# Designing a minibinder for an HxlR-type protein

The target is an HTH hxlR-type domain-containing protein from Actinomycetes. Its binding site is a largely nonpolar helical surface near the C-terminus, bordered by a loop near the N-terminus.

Target sequence: MFDLRECAHRPPIRVGDKWSGAVLRCLEGGPHRFTELKARLRGVNPKVLTETLRAMERDRWLTRTDRGGNPPHVDYALTDVGRSLIGVLDAACAWAREHHGE

Starting binder, 83 residues: SSFIETAKKFPSLELRTLFAKVLMQALFESRIRSRPALEDFISMLKFLLSRLENSGKDDPKTRRMISETKEMIAIAEKLLANN

Predicted complex (target, then binder):
Amino acid sequence: MFDLRECAHRPPIRVGDKWSGAVLRCLEGGPHRFTELKARLRGVNPKVLTETLRAMERDRWLTRTDRGGNPPHVDYALTDVGRSLIGVLDAACAWAREHHGE
Amino acid sequence: SSFIETAKKFPSLELRTLFAKVLMQALFESRIRSRPALEDFISMLKFLLSRLENSGKDDPKTRRMISETKEMIAIAEKLLANN
Repeated sequence: MFDLRECAHRPPIRVGDKWSGAVLRCLEGGPHRFTELKARLRGVNPKVLTETLRAMERDRWLTRTDRGGNPPHVDYALTDVGRSLIGVLDAACAWAREHHGE
Repeated sequence: SSFIETAKKFPSLELRTLFAKVLMQALFESRIRSRPALEDFISMLKFLLSRLENSGKDDPKTRRMISETKEMIAIAEKLLANN
């Protein structure tokens, strides 16, 4: 199960809205359909996920590709910026782990 | 500075600004108030501000990043002064 708060033993570190970091981590392994993202992001409201994906697309962190077909097939995939944001989160989390006082 | 070297790993000023914003969140939400960490962070922000101001760009995105970086410096310096 994907952990939505990989920095859970310290304050959550976030980029974008509540779900943006989790979406980035899901897409690190490759493109996903909406239903695949929803299944991996346990507890996400579909309307909230749609809004999150739209915001991330607007900011060019991911692309939305309509591959057509019947039923329609839409893939979400990281841009180079989106992949680099994972590096930003990892660097901040690594620092926080090293300086967590316990 | 450790934060400057980490920021340099990100290839664009946009990503470095995002790193600064995320790192500020980590510093404040973790309540880590180390004077050396705040000084290192302020040094990184001033380095970033210098690169933004010397970029030769005057577009709205760059102006926003400059404004945000200046705001972060002001907040961090107040925290340092109050410690």

The binder's second helix supplies most of the interface, lying along target S84, L85, V88, A91 and W95 and reaching the target loop at P11, I13 and R14. Each variant mutates the parent sequence, meaning the best binder so far. All structures and outcomes here are predictions from models, and none has been checked by experiment.

1. What does Q25->D do, given that this helix 2 glutamine hydrogen-bonds to the backbone of target R14? Prediction: The variant ranks about level with the parent sequence and is not kept. Aspartate gives up the bond and rests against target I13, suggesting that the bond is dispensable.

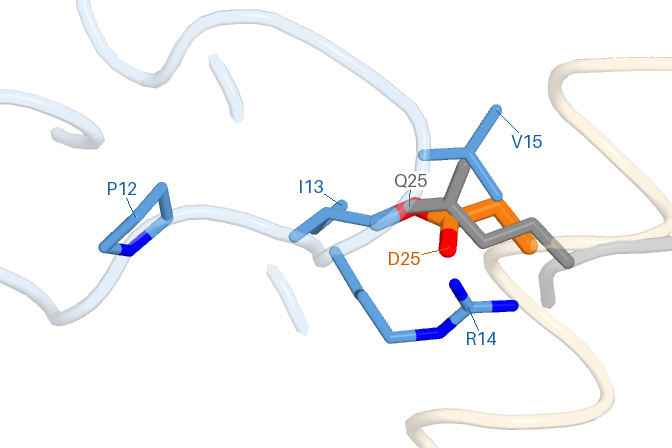
Q25->D is shown near target I13 and R14, with the old side chain gray, the new one orange and target residues blue. Only one of the repeated predictions is pictured each time, with dashes for its possible hydrogen bonds; the text counts only contacts that most of the models share.

2. How does L15->N + L27->F fare, when these helix 2 leucines touch target S84 and W95, respectively? Prediction: It ranks lower and is dropped. No reliable bound arrangement emerges, so neither the added polarity nor the added bulk can be singled out.

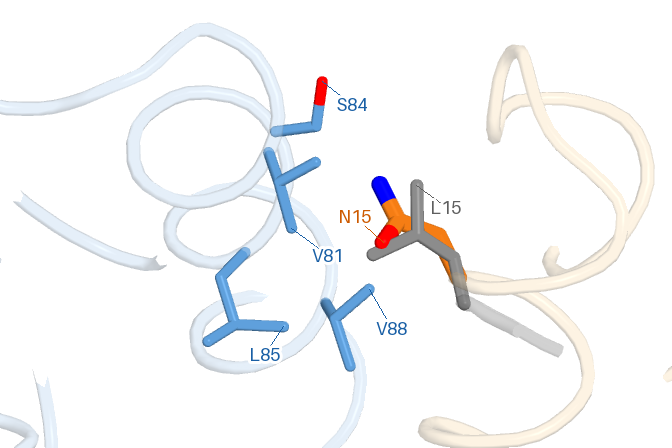
L15->N is shown with target V81, S84, L85 and V88.

3. What about L27->V alone, which shortens a side chain lying against target W95? Prediction: Predicted binding is weaker, so leucine stays. The binder's placement is uncertain, but valine may be too short to reach the ring, and it generally suits helices less well.

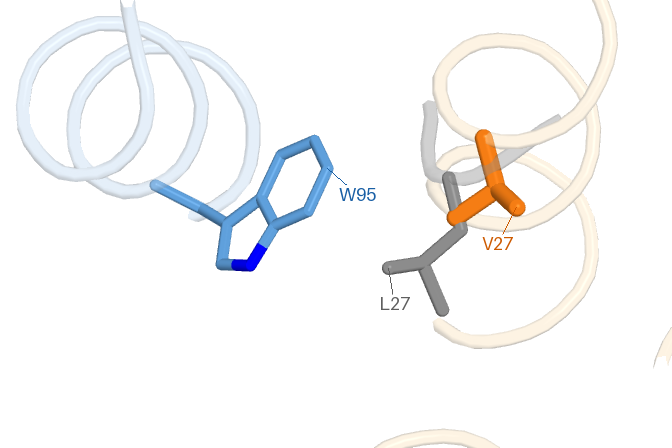
L27->V is shown beside target W95.

4. Does L23->I + Q25->E matter, with L23 touching target W95 and Q25 bonded to the target's R14 backbone? Prediction: The rank is essentially unchanged, and the parent sequence stands. Isoleucine meets target A92 and W95, glutamate only grazes target R14, and binder A26 loses target W95. Again the backbone bond seems optional.

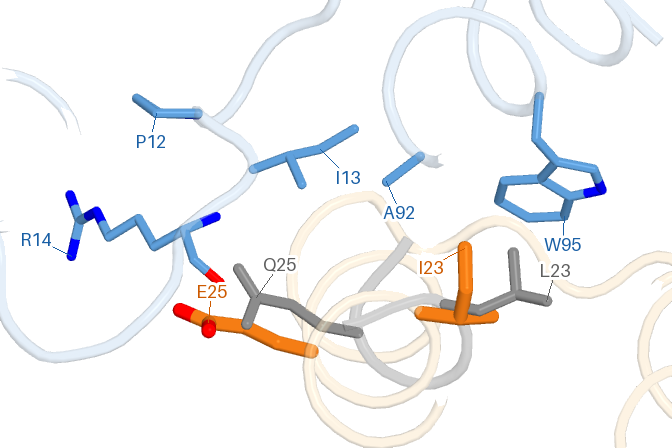
L23->I + Q25->E is shown with target I13, R14, A92 and W95.

5. What follows from S30->Y, at a helix 2 serine with no consistent target contact? Prediction: The variant ranks far higher and becomes the parent sequence. Tyrosine reaches target R10, I13, A96 and H100. Binder S34 also gains a hydrogen bond to target E102, and binder A37 meets target H99. The large ring probably fills vacant space between the target's N-terminal loop and C-terminal end.

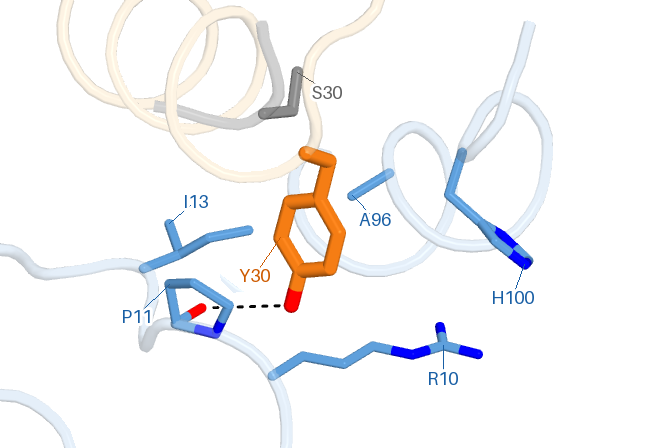
S30->Y is shown among target R10, I13, A96 and H100.

6. How does L23->I perform alone, now that the leucine touches target A92 and W95? Prediction: It performs about the same and is set aside. Isoleucine keeps both partners, as suits a nonpolar residue of equal size. The contacts from binder S34 and A37 disappear without evident cost.

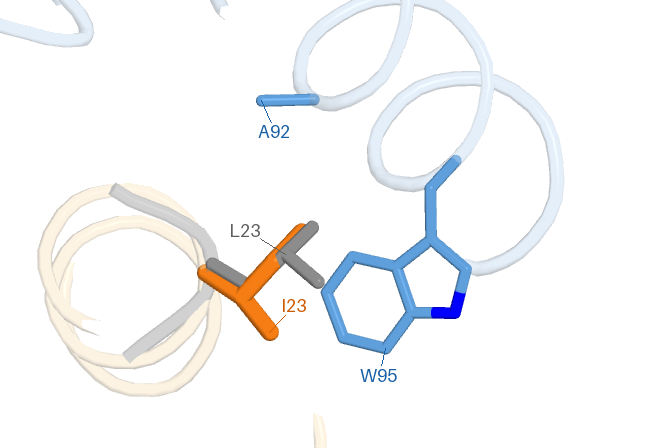
L23->I is shown beside target A92 and W95.

7. What happens with L18->E + Q25->K in helix 2, where L18 touches target V15 and L85, and Q25 engages target I13 and the R14 backbone? Prediction: The pair is predicted to diminish binding sharply and is discarded. The complex cannot be modelled with confidence. Glutamate may bury a charge among nonpolar groups, or lysine may be repelled by target R14, but the effects cannot be separated.

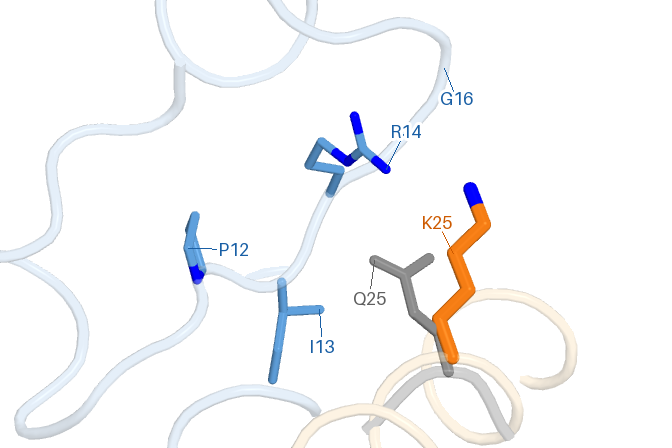
Q25->K is shown with target P12, I13, R14 and G16.

8. Where does L15->F rank, replacing a leucine that contacts target S84 and L85? Prediction: It ranks lower, and L15 remains. Phenylalanine keeps those neighbors and adds target V81, but binder F19 loses target V88. The ring may shift the helix at the expense of nearby packing.

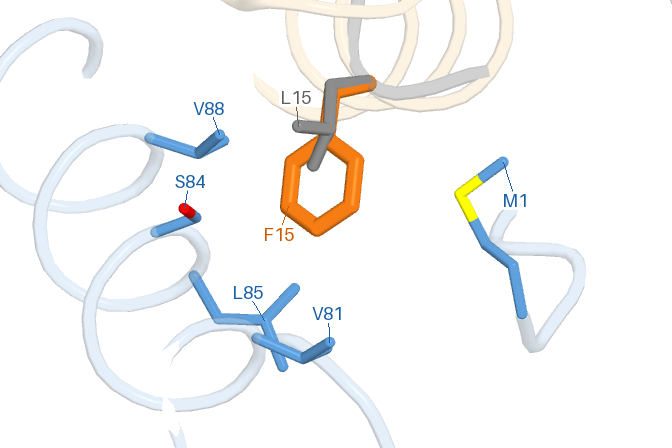
L15->F is shown near target V81, S84, L85 and V88, with the old binder overlaid on the new pose.

9. What is the effect of V22->L, midway along helix 2, where valine sits against target V88 and A92? Prediction: The variant underperforms in silico and is not kept. Leucine contacts target I13 and V15 instead, while binder L15 loses target S84. The longer side chain may disturb how this particular parent sequence sits on the target.

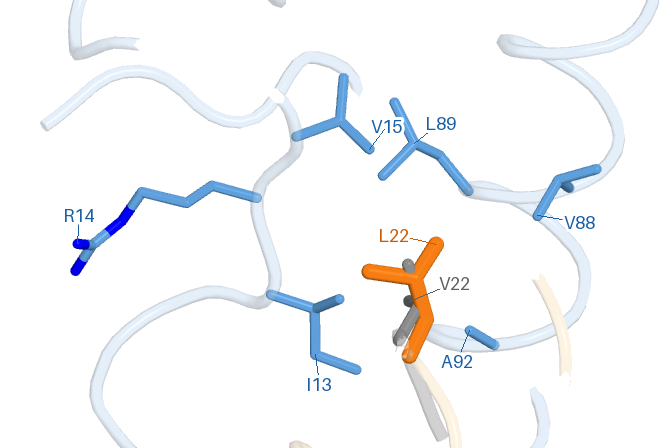
V22->L is shown among target I13, V15, V88 and A92.

10. How does F3->L + L23->I compare, with F3 in helix 1 touching target W95 and L23 touching target A92 and W95? Prediction: It outperforms the parent sequence in silico, and both mutations carry forward. Both positions keep their partners. Binder F19 gains target A92, and binder D40 hydrogen-bonds to target W95, which binder A26 no longer touches. Since L23->I alone is neutral on the same parent sequence, F3->L likely makes the difference, perhaps by easing crowding around the tryptophan, though it may need I23 alongside.

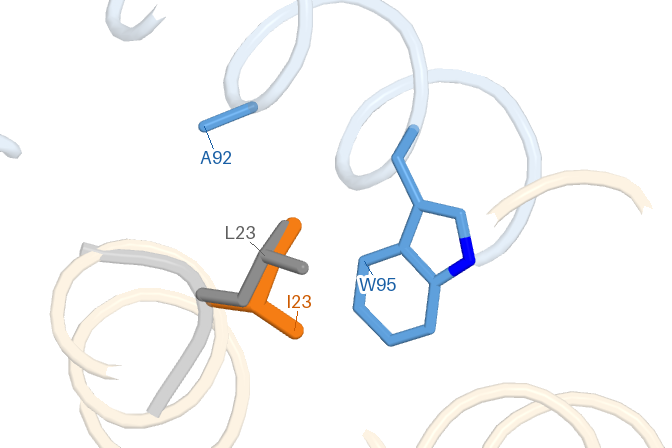
The L23->I mutation of this pair is shown with target A92 and W95.

11. What does S34->Y do to a loop serine that hydrogen-bonds to target E102? Prediction: Predicted binding holds steady, and serine stays. Tyrosine touches E102 without the bond. Binder A26 regains target W95, while binder A37 and D40 lose it and binder I32 loses target A96. The contacts do not explain why these losses cost so little.

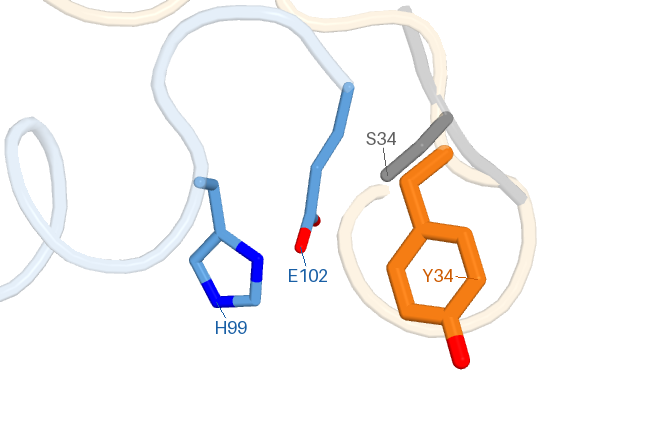
S34->Y is shown near target H99 and E102.

12. How does V22->L fare in the current parent sequence, where valine touches target I13, V88 and A92? Prediction: This time it ranks about the same, and is not adopted. Leucine adds target V15 and L89, and binder L15 and L18 gain target V88, but losses include the bond from binder D40 to target W95. Tolerance for leucine apparently depends on the surrounding residues.

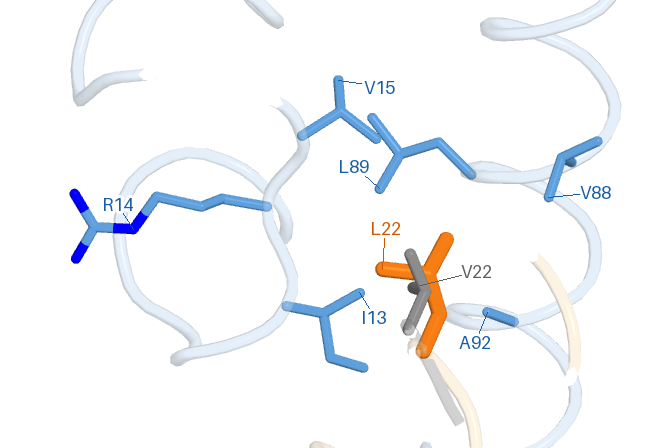
V22->L is shown with target I13, V15, V88, L89 and A92.

13. What comes of L3->Y, at the helix 1 leucine resting on target W95? Prediction: Predicted binding is much weaker, so leucine is retained. Tyrosine hydrogen-bonds to target W95 and H99, yet binder F19, I32 and A37 lose target A92, A96 and W95, respectively. As may be true of phenylalanine here, a bulky ring probably hinders the packing around it.

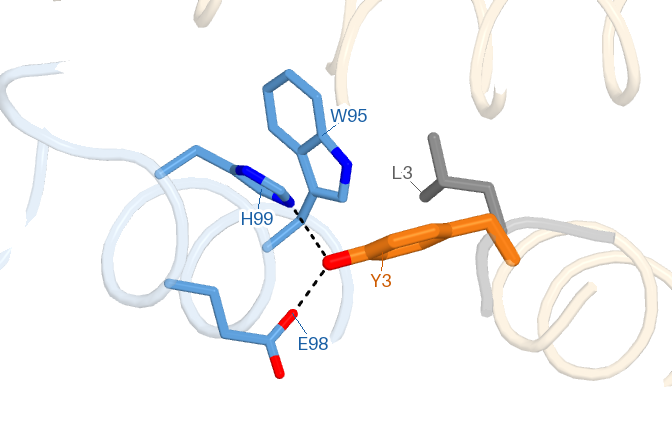
L3->Y is shown with target W95, E98 and H99.

14. Does L18->I change anything, at a leucine now touching only target V15? Prediction: It is predicted to boost binding and joins the parent sequence. Isoleucine contacts target L85 instead. Its branching may fit this nonpolar patch better, although the exchange of partners alone does not explain the gain.

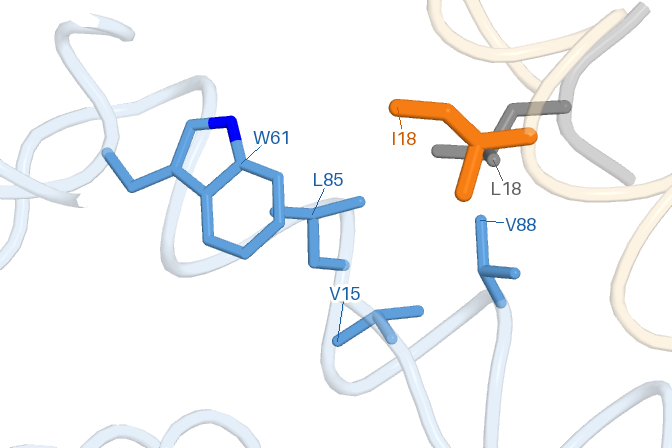
L18->I is shown among target V15, W61, L85 and V88.

15. What about I23->W, where isoleucine lies against target A92 and W95? Prediction: The variant ranks far lower and is dropped. The new tryptophan touches only target W95, binder L3 loses that residue, and binder F19 loses target A91 and A92. The side chain is probably too large and props the surfaces apart.

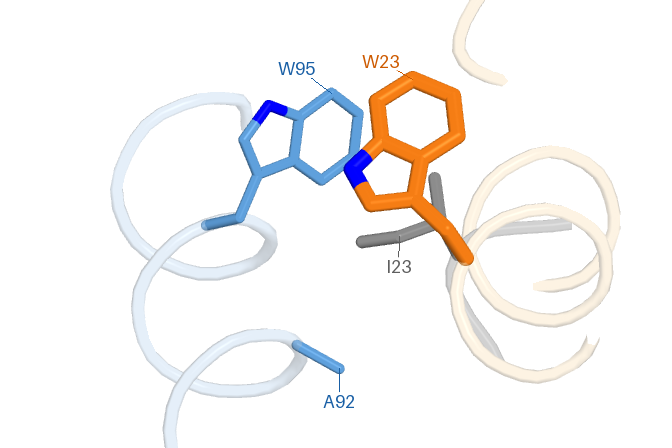
I23->W is shown beside target A92 and W95.

16. How does S2->N + A74->E rank, altering residues in helices 1 and 4 that have no lasting target contact? Prediction: It is about even with the parent sequence, which stays. Neither new side chain engages the target, which likely explains the result, although the backbone of binder S1 gains a hydrogen bond to target E98.

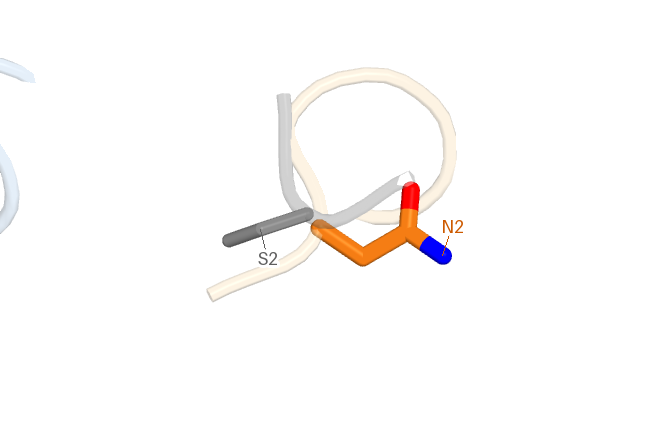
S2->N is shown, with no target residue near enough to draw.

17. What results from I32->Q + D40->I, when loop residue I32 touches target W95, A96 and H99, and helix 3 residue D40 hydrogen-bonds to target W95? Prediction: The variant underperforms badly in silico and is discarded. Glutamine keeps only target H99, bonding to its backbone, and I40 finds no stable partner. Binder S34 and A37 lose target E102 and W95, respectively, though binder E29 gains target P11. Uncovering the tryptophan is a plausible cause, and either mutation could contribute.

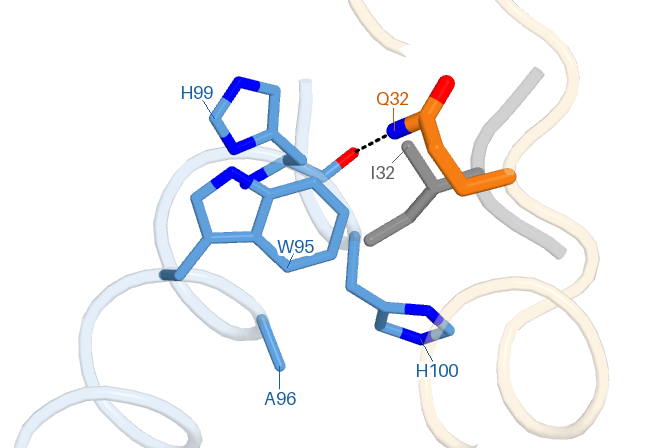
I32->Q is shown with target W95, A96, H99 and H100.

The best design overall is variant 14, which carries F3->L + L18->I + L23->I + S30->Y. It ranks far higher than the start, and its interface is predicted with confidence.

Final sequence: SSLIETAKKFPSLELRTIFAKVIMQALFEYRIRSRPALEDFISMLKFLLSRLENSGKDDPKTRRMISETKEMIAIAEKLLANN

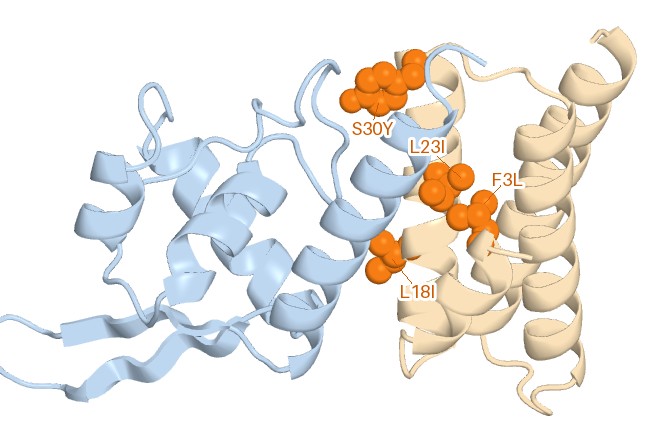
The final complex is shown with the target pale blue, the binder pale orange and side chains that differ from the start as orange spheres.

The predictions favor a closely fitted nonpolar stripe along the binder's second helix. Binder L15, I18, F19 and V22, helped by F10 in the preceding loop, cover the target surface from S84 to A92. Target W95 is surrounded by medium-sized aliphatic side chains: leucine at binder positions 3 and 27, isoleucine or leucine at 23, and isoleucine at 32, with binder A37 alongside and D40 supplying a hydrogen bond. Added bulk is favored at position 30, where tyrosine lies against target A96 in the final model, while position 25 accepts glutamine, aspartate or glutamate.

The predictions disfavor aromatic rings at binder positions 3, 15 and 23 and valine at 27, and they offer no reward for leucine at 22. Polar or charged replacements at 15, 18 and 32 also look best avoided, though that evidence comes only from paired mutations.